The target was the immunity repressor protein from Anaeromyxobacter.

Target sequence: MATKTKTQRDPRREELRRLGERVREHRRGRGMTQEALAEALDLSVAYVSLIERGGRNPPYTTVVAIARALGIPATRIVAED

Starting nanobody, numbered sequentially like the target: QVQLVESGGGLVQAGGTLKLSCAASGSSGIILRMAWYRQAPGKQRELVASIALAGSTKYADSVKGRFTISKDNAENTLYLRMNSLKPEDTAVYYCKALVYGRGSNYDYWGQGTQVTVSS

Backbone model:
């Protein structure tokens, strides 16, 4: 009998979705595939894909590594525009 | 096209130290990972150490604690500092780069530099 859905009212899921979108946008802007980014990070393609879809909350050290691999400051990934 | 030029090899006594360099130059692509391989006479080429663009490193068990891989991103130069060298480290050492361009990954290899460790 719940009248609301968790996905519509979970601000943490929305933050992860936006984080993932920024990773994807910058990765595509660099002309990289998910496979290339995974190689640059020494991570699985599946894990990169989950991050980009908002399905993972990456630790800070992973966010820094993504920024390093993409050649951008971490603020481009974590900060809202 | 990426060109890789190794340097720093030579003859050293057991227990000694060497530092290998690999300068990467050439046109376009993103260097995703660089690595050192080695090949002793009569043996297959084997991975010694690798470093990913974001900094993650891996080492062969036989060199852990003795060798250190590092990279200068500004100069696109790969290094291998080899301490406590043993005669079994004698080999030709090759630099390898995994380069991404236009949707594909490509391997590039250097010509190799000889390391000889005398007992």
């Amino acid at each position: 009998m719940a009248t609301k859905t968790k996905t519509q009212r979970d601000p943490r899921r929305e933050e992860l979705r936006r984080l993932g979108e920024r990773v994807r946008e910058h990765r595509r802007g660099r002309g990289m595939t998910q496979e290339a980014l995974a190689e640059a990070l020494d991570l699985s393609v599946a894990y990169v894909s989950l991050i980009e879809r908002g399905g993972r909350n990456p630790p800070y050290t992973t966010v820094v590594a993504i920024a390093r691999a993409l050649g951008i400051p971490a603020t481009r990934i974590v900060a809202e525009d | 096209q990426v060109q890789l030029v190794e340097s720093g090899g030579g003859l050293v006594q057991a227990g000694g130290t060497l530092k290998l360099s690999c300068a990467a130059s050439g046109s376009s692509g993103i260097i995703l990972r660089m690595a050192w391989y080695r090949q002793a006479p009569g043996k297959q080429r084997e991975l010694v150490a690798s470093i990913a663009l974001a900094g993650s490193t891996k080492y062969a068990d036989s060199v852990k604690g003795r060798f250190t891989i590092s990279k200068d991103n500004a100069e696109n130069t790969l290094y291998l500092r080899m301490n406590s060298l043993k005669p079994e480290d004698t080999a030709v050492y090759y630099c390898k780069a995994l380069v991404y361009g236009r949707g594909s990954n490509y391997d590039y290899w250097g010509q190799g530099t000889q390391v000889t460790v005398s007992s």

All structures and binding outcomes here were computed, and none was checked by experiment.

## Mutant 1: L32F + L98P

In the binder, L32 of CDR1 lay against A36 and E39 on a target helix, and L98 of CDR3 also touched E39. Replacing both brought a large predicted loss, with no reliable binding pose. Phenylalanine may have been too bulky, or proline may have distorted CDR3.

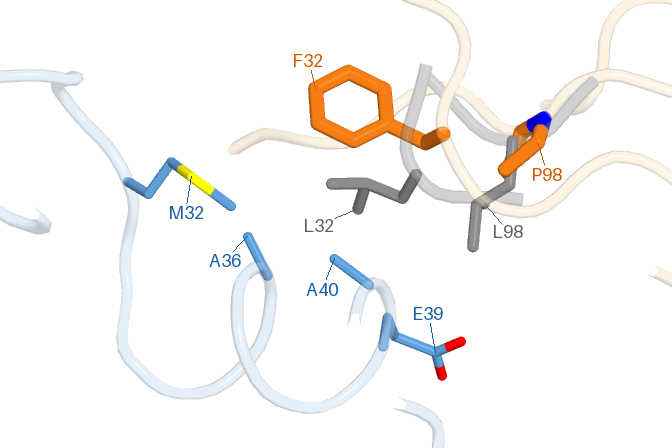
L32F + L98P overlaid on the parent pose near target A36 and E39, with old side chains gray, new ones orange and target residues blue. These views use one predicted model apiece and draw its polar contacts as dashes; the text follows the consensus of the predictions, so the two can differ.

## Mutant 2: R33Y + A52S + K58L + L98F

Binder R33 formed salt bridges with target E39 and D42 and hydrogen-bonded to the E39 backbone. In CDR2, K58 paired with D42 and A52 grazed the same patch, while L98 touched E39. Predicted binding was far weaker, and the complex could not be placed with confidence. Removing positive charges opposite acidic residues was a plausible cause, though no edit was isolated.

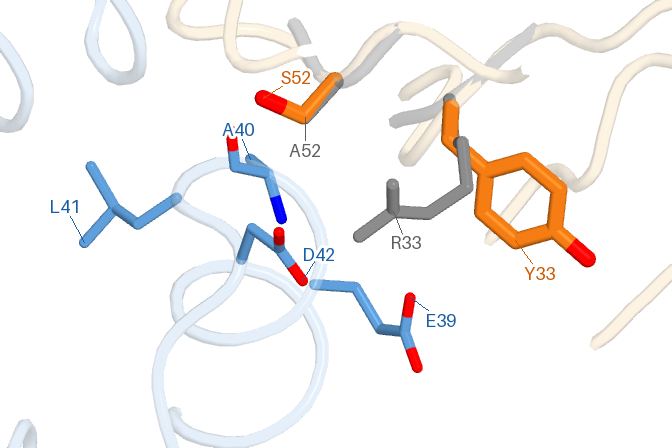
R33Y + A52S overlaid on the parent pose beside target E39 and D42.

## Mutant 3: L32W + L53F + S56D + Y100F

Besides L32, these edits replaced binder L53, which rested on target A40 and A69, and S56, which hydrogen-bonded to D42. They also changed Y100 of CDR3, which covered target M32, T33 and A36 and hydrogen-bonded to the G31 backbone. Predicted affinity decreased sharply, leaving no dependable pose. The larger rings may have crowded the helix, and aspartate could have repelled target D42.

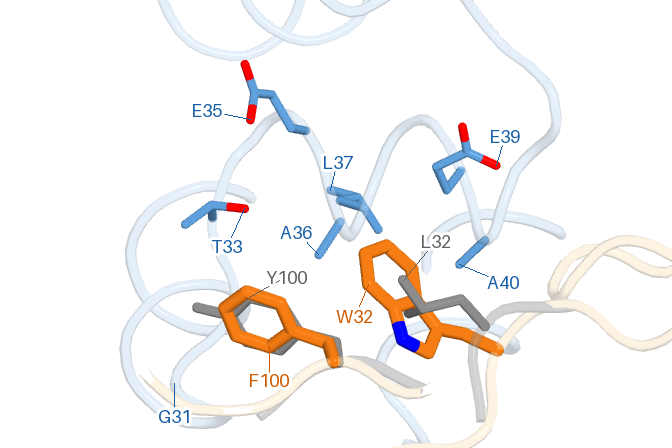
Y100F + L32W overlaid on the parent pose near target G31, T33, A36 and E39.

## Mutant 4: L32T

Binder L32, against target A36 and E39, became a smaller, more polar residue. The result was a predicted loss. Threonine touched target E39 and A40 but no longer A36, suggesting that leucine's nonpolar reach mattered.

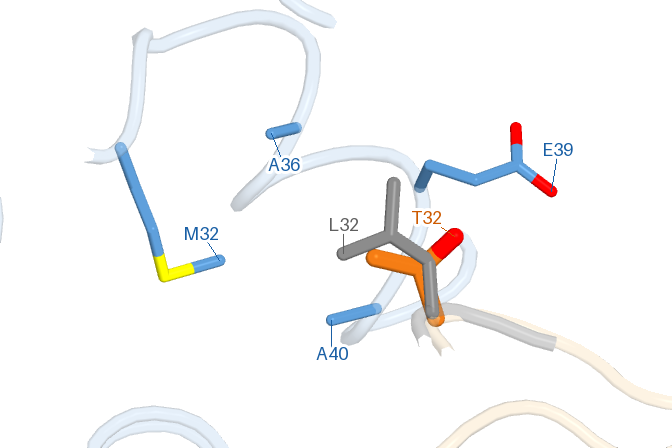
L32T beside target A36, E39 and A40.

## Mutant 5: Y100R

Binder Y100 had spread its ring over the target's G31–T33 loop and A36. With arginine there, predicted binding was much weaker and no credible pose emerged. A flexible, charged chain was probably a poor substitute for a flat ring on this uncharged patch.

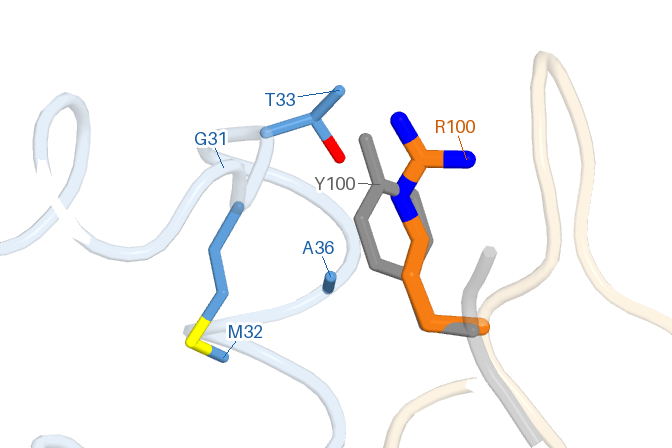
Y100R near target G31, M32, T33 and A36.

## Mutant 6: K58R

Binder K58 formed a salt bridge with D42 in a target loop. Predicted affinity increased with arginine, and this mutant became the parent sequence. R58 kept the bridge and also pressed against D42, while binder Y100 gained packing on target G31. The broad guanidinium group likely met the carboxylate more fully than lysine's amine had.

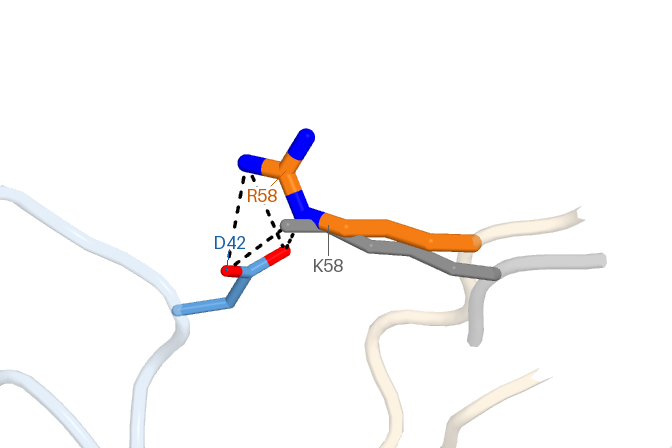
K58R beside target D42.

## Mutant 7: L32M

Methionine replaced the branched binder leucine that sat on target A36 and E39. A large predicted loss followed. The new side chain kept both contacts and added target A40, while binder Y100 lost its packing on G31. These shifts hardly explained so large a drop, though leucine's more constrained shape may have fitted better.

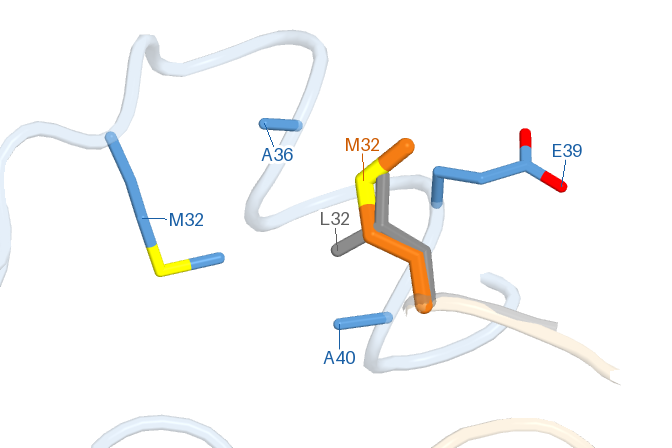
L32M beside target A36, E39 and A40.

## Mutant 8: R33K + V99I

Binder R33 bridged target E39 and D42, leaned on D42 and bonded to the E39 backbone; V99 in CDR3 had no lasting target contact. Predicted binding was stronger, so both edits entered the parent sequence. K33 retained the salt bridges without the other interactions, and I99 stayed off the target. The contacts did not explain the gain, and neither edit could be credited alone.

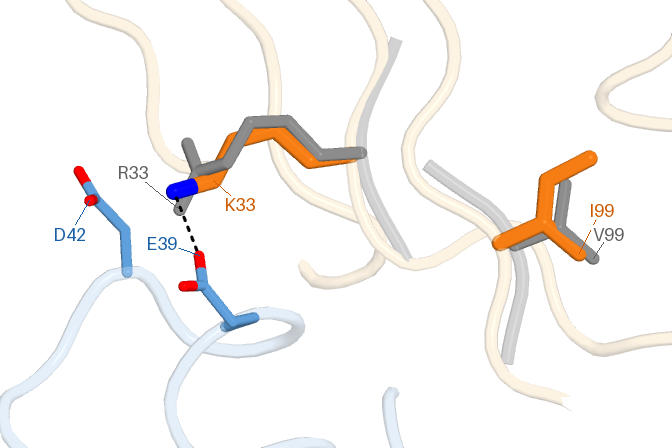
R33K + V99I with target E39 and D42.

## Mutant 9: L32Y

In the new parent sequence, binder L32 nestled against target A36, E39 and A40. Tyrosine decreased predicted affinity greatly and left the pose uncertain. Its ring was probably too large for this spot, in keeping with the earlier mutants carrying phenylalanine or tryptophan here.

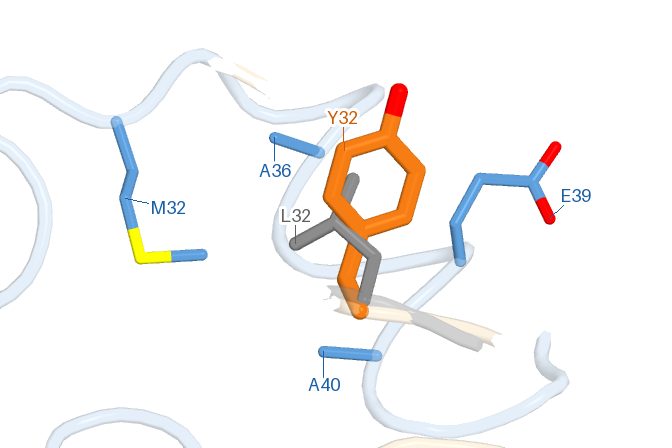
L32Y overlaid on the parent pose near target A36, E39 and A40.

## Mutant 10: A54S

Binder A54 in CDR2 touched target L41 and A65, and its backbone hydrogen-bonded to R68 and to the A40 backbone. Predicted binding was weaker with serine. S54 preserved all of this and added another hydrogen bond to the A40 backbone. That bond may not have repaid the cost of burying a hydroxyl among nonpolar side chains.

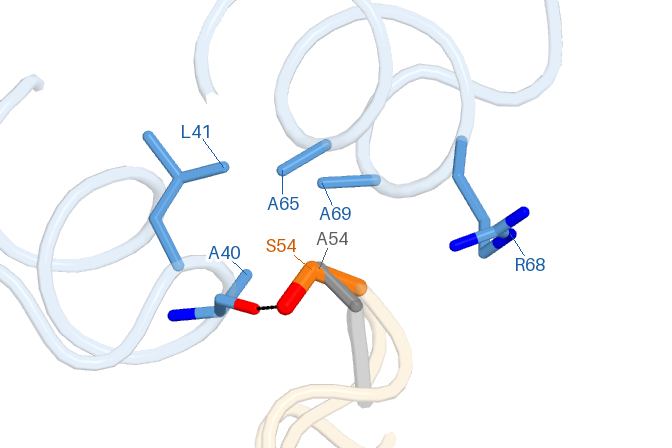
A54S among target A40, L41, A65 and R68.

## Mutant 11: L32I + A54E + S56D + Y100H

Binder L32 and A54 lay on the target's helices, S56 bonded to D42, and Y100 covered the G31–T33 loop. Together the edits produced a large predicted loss and no trustworthy pose. Glutamate in the nonpolar site by target L41 and aspartate beside D42 were both suspects, as were the changes in packing.

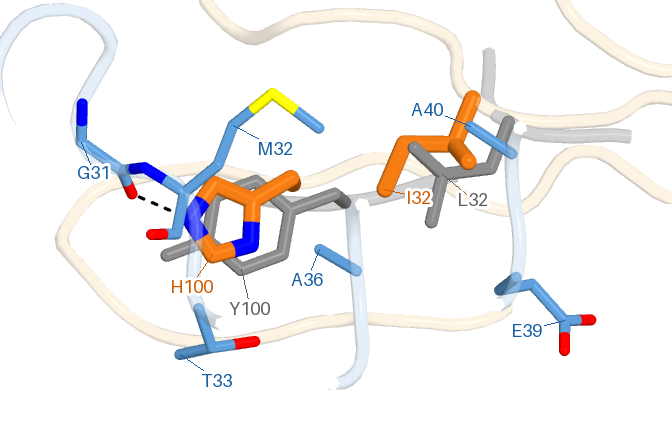
Y100H + L32I near target G31, M32, T33, A36 and E39.

## Mutant 12: A54S + L98T

The edit at binder A54, beside target L41 and A65, returned with a change to L98, which touched E39. Predicted binding was essentially unchanged, and the parent sequence stayed. S54 made its extra hydrogen bond again, and T98 still touched target E39. Binder K33 gained packing on E39 and D42, while S56 lost its bond to D42. Since A54S alone had been a predicted loss, L98T probably compensated, perhaps by giving K33 room.

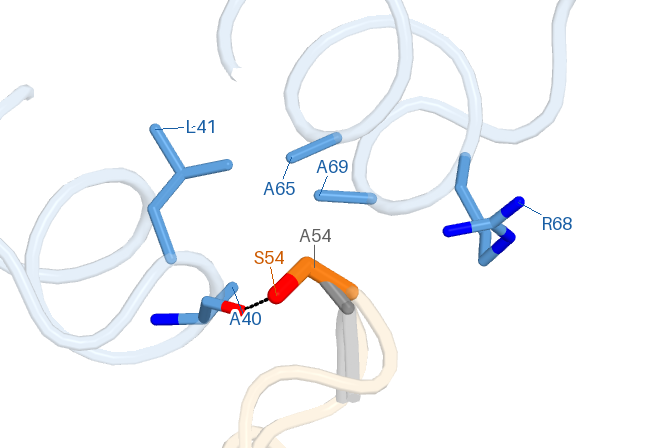
A54S, from the double mutant, among target A40, L41, A65 and R68.

## Mutant 13: L32Y + S56F + R58Y + Y100R

Binder S56 and R58 both engaged target D42, while L32 and Y100 flanked A36. Predicted affinity decreased steeply, and no convincing complex was modelled. L32Y and Y100R had each caused large predicted losses alone, so this said little about the other edits, although R58Y gave up a salt bridge.

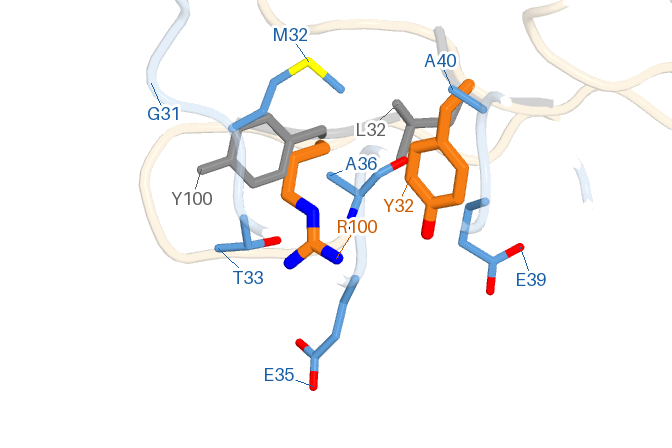
Y100R + L32Y overlaid on the parent pose near target M32, T33, A36 and E39.

## Mutant 14: Y100I + N105S

In CDR3, binder Y100 covered target G31, M32, T33 and A36, whereas N105 only brushed E35, A36 and E39. The pair made predicted binding far weaker, without a settled pose. Losing the ring was the likelier cause, as isoleucine offers no flat face, but N105S could not be excluded.

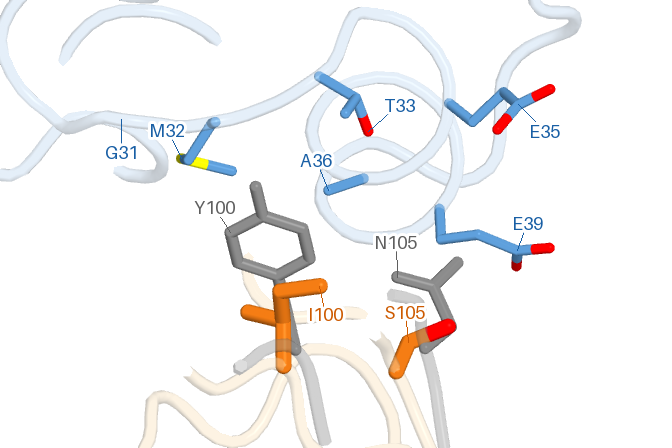
Y100I + N105S overlaid on the parent pose near target M32, T33, E35 and A36.

## Mutant 15: G55R + S56A + L98T + Y100F

Binder G55 in CDR2 had no persistent target contact. S56 bonded to target D42, L98 touched E39, and Y100 lay over the G31–T33 loop, bonding to the G31 backbone. This combination gave a predicted gain and became the parent sequence.

F100 kept the ring's packing without the hydrogen bond, and A56 merely skimmed target L41 and D42, so both hydroxyls seemed dispensable here. R55 lay against target R68 despite their like charges. T98 still touched E39, and binder K33 again gained packing on E39 and D42, as with the earlier L98T. Closer packing may have outweighed the lost bonds, but no single edit could take the credit.

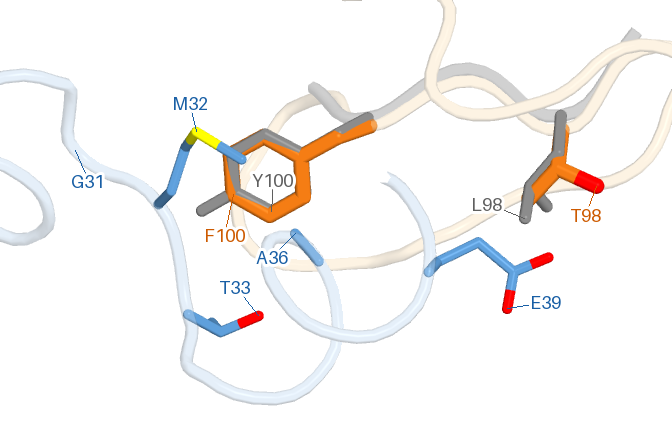
Y100F + L98T with target G31, M32, T33, A36 and E39.

## Mutant 16: K33R + A54S + T98L + N105F

Binder K33 bridged target E39 and D42, and T98 touched E39. A54 sat by L41 and A65, while N105 barely reached the helix bearing E35. Predicted affinity decreased. R33 regained its bond to the E39 backbone, S54 added its bond to A40, and F105 settled on target E35 and A36. However, binder position 33 lost packing on E39, and F100 on G31. Burying serine and undoing earlier edits may have cost more than the new contacts returned.

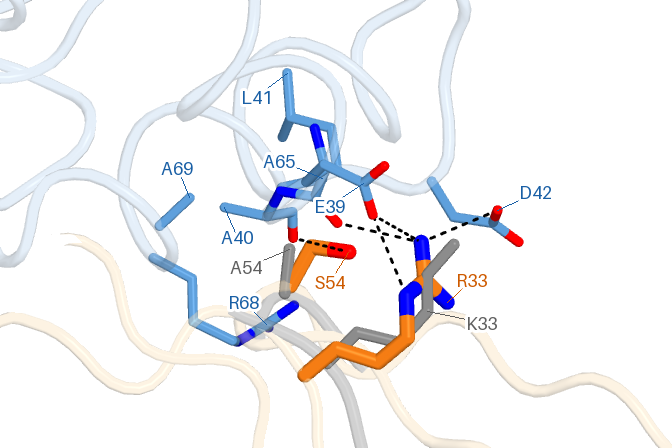
A54S + K33R with target E39, A40, L41, D42 and A65.

## Mutant 17: I30R + L32I + A52D + G103L

In CDR1, binder I30 touched target M32, and L32 lay on A36, E39 and A40. Binder A52 grazed target residues E39 through D42, and G103 in CDR3 grazed T33. The predicted loss was large, with no well-defined pose. Aspartate near the target's acids, arginine near its R30, or the altered branching at binder position 32 could each have contributed.

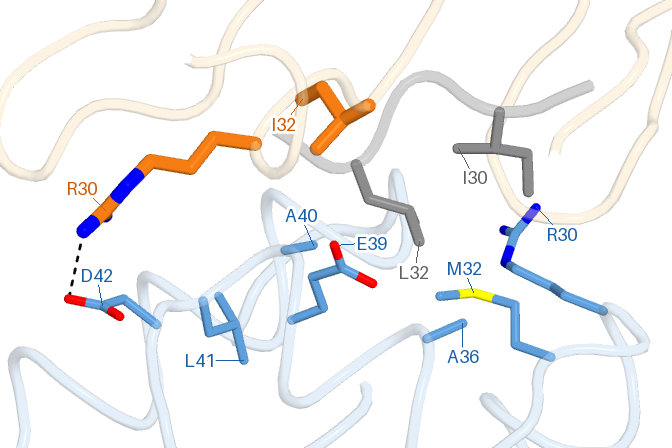
L32I + I30R near target R30, M32, A36, E39 and A40.

## What the predictions favor

The best design was mutant 15, carrying R33K + G55R + S56A + K58R + L98T + V99I + Y100F. Its modelled interface was confident, and its predicted binding was far stronger than the starting nanobody's.

Final sequence: QVQLVESGGGLVQAGGTLKLSCAASGSSGIILKMAWYRQAPGKQRELVASIALARATRYADSVKGRFTISKDNAENTLYLRMNSLKPEDTAVYYCKATIFGRGSNYDYWGQGTQVTVSS

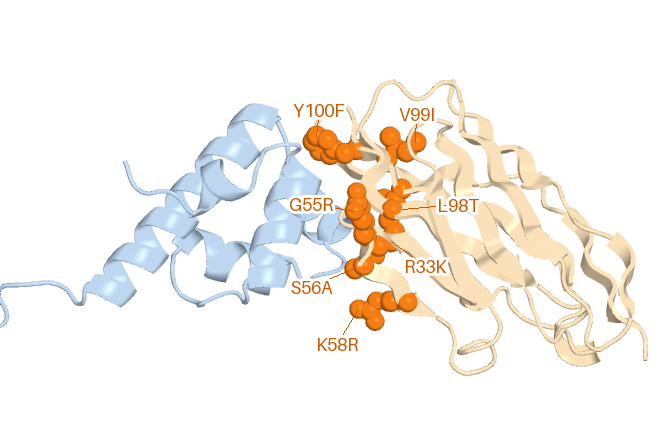
The final complex, with the target pale blue, the binder pale orange and side chains that differ from the start as orange spheres.

The predictions favored positive side chains facing target E39 and D42: arginine at binder position 58 and, less certainly, lysine at 33. Threonine at 98 appeared to help that lysine pack. Around target A36, they favored leucine at binder position 32 and a six-membered aromatic ring at 100, with I30 resting on target M32. In CDR2, L53 and a small, nonpolar A54 held backbone hydrogen bonds to target A40, and R55 was tolerated beside target R68.

The predictions argued against replacing binder L32, whether with smaller, more flexible or larger residues, and against losing the ring at 100 or burying a hydroxyl at 54. Acidic residues in CDR2 and removal of the salt bridges also looked unfavorable, though these appeared only in combinations. An extra contact or hydrogen bond was no guarantee of a predicted gain.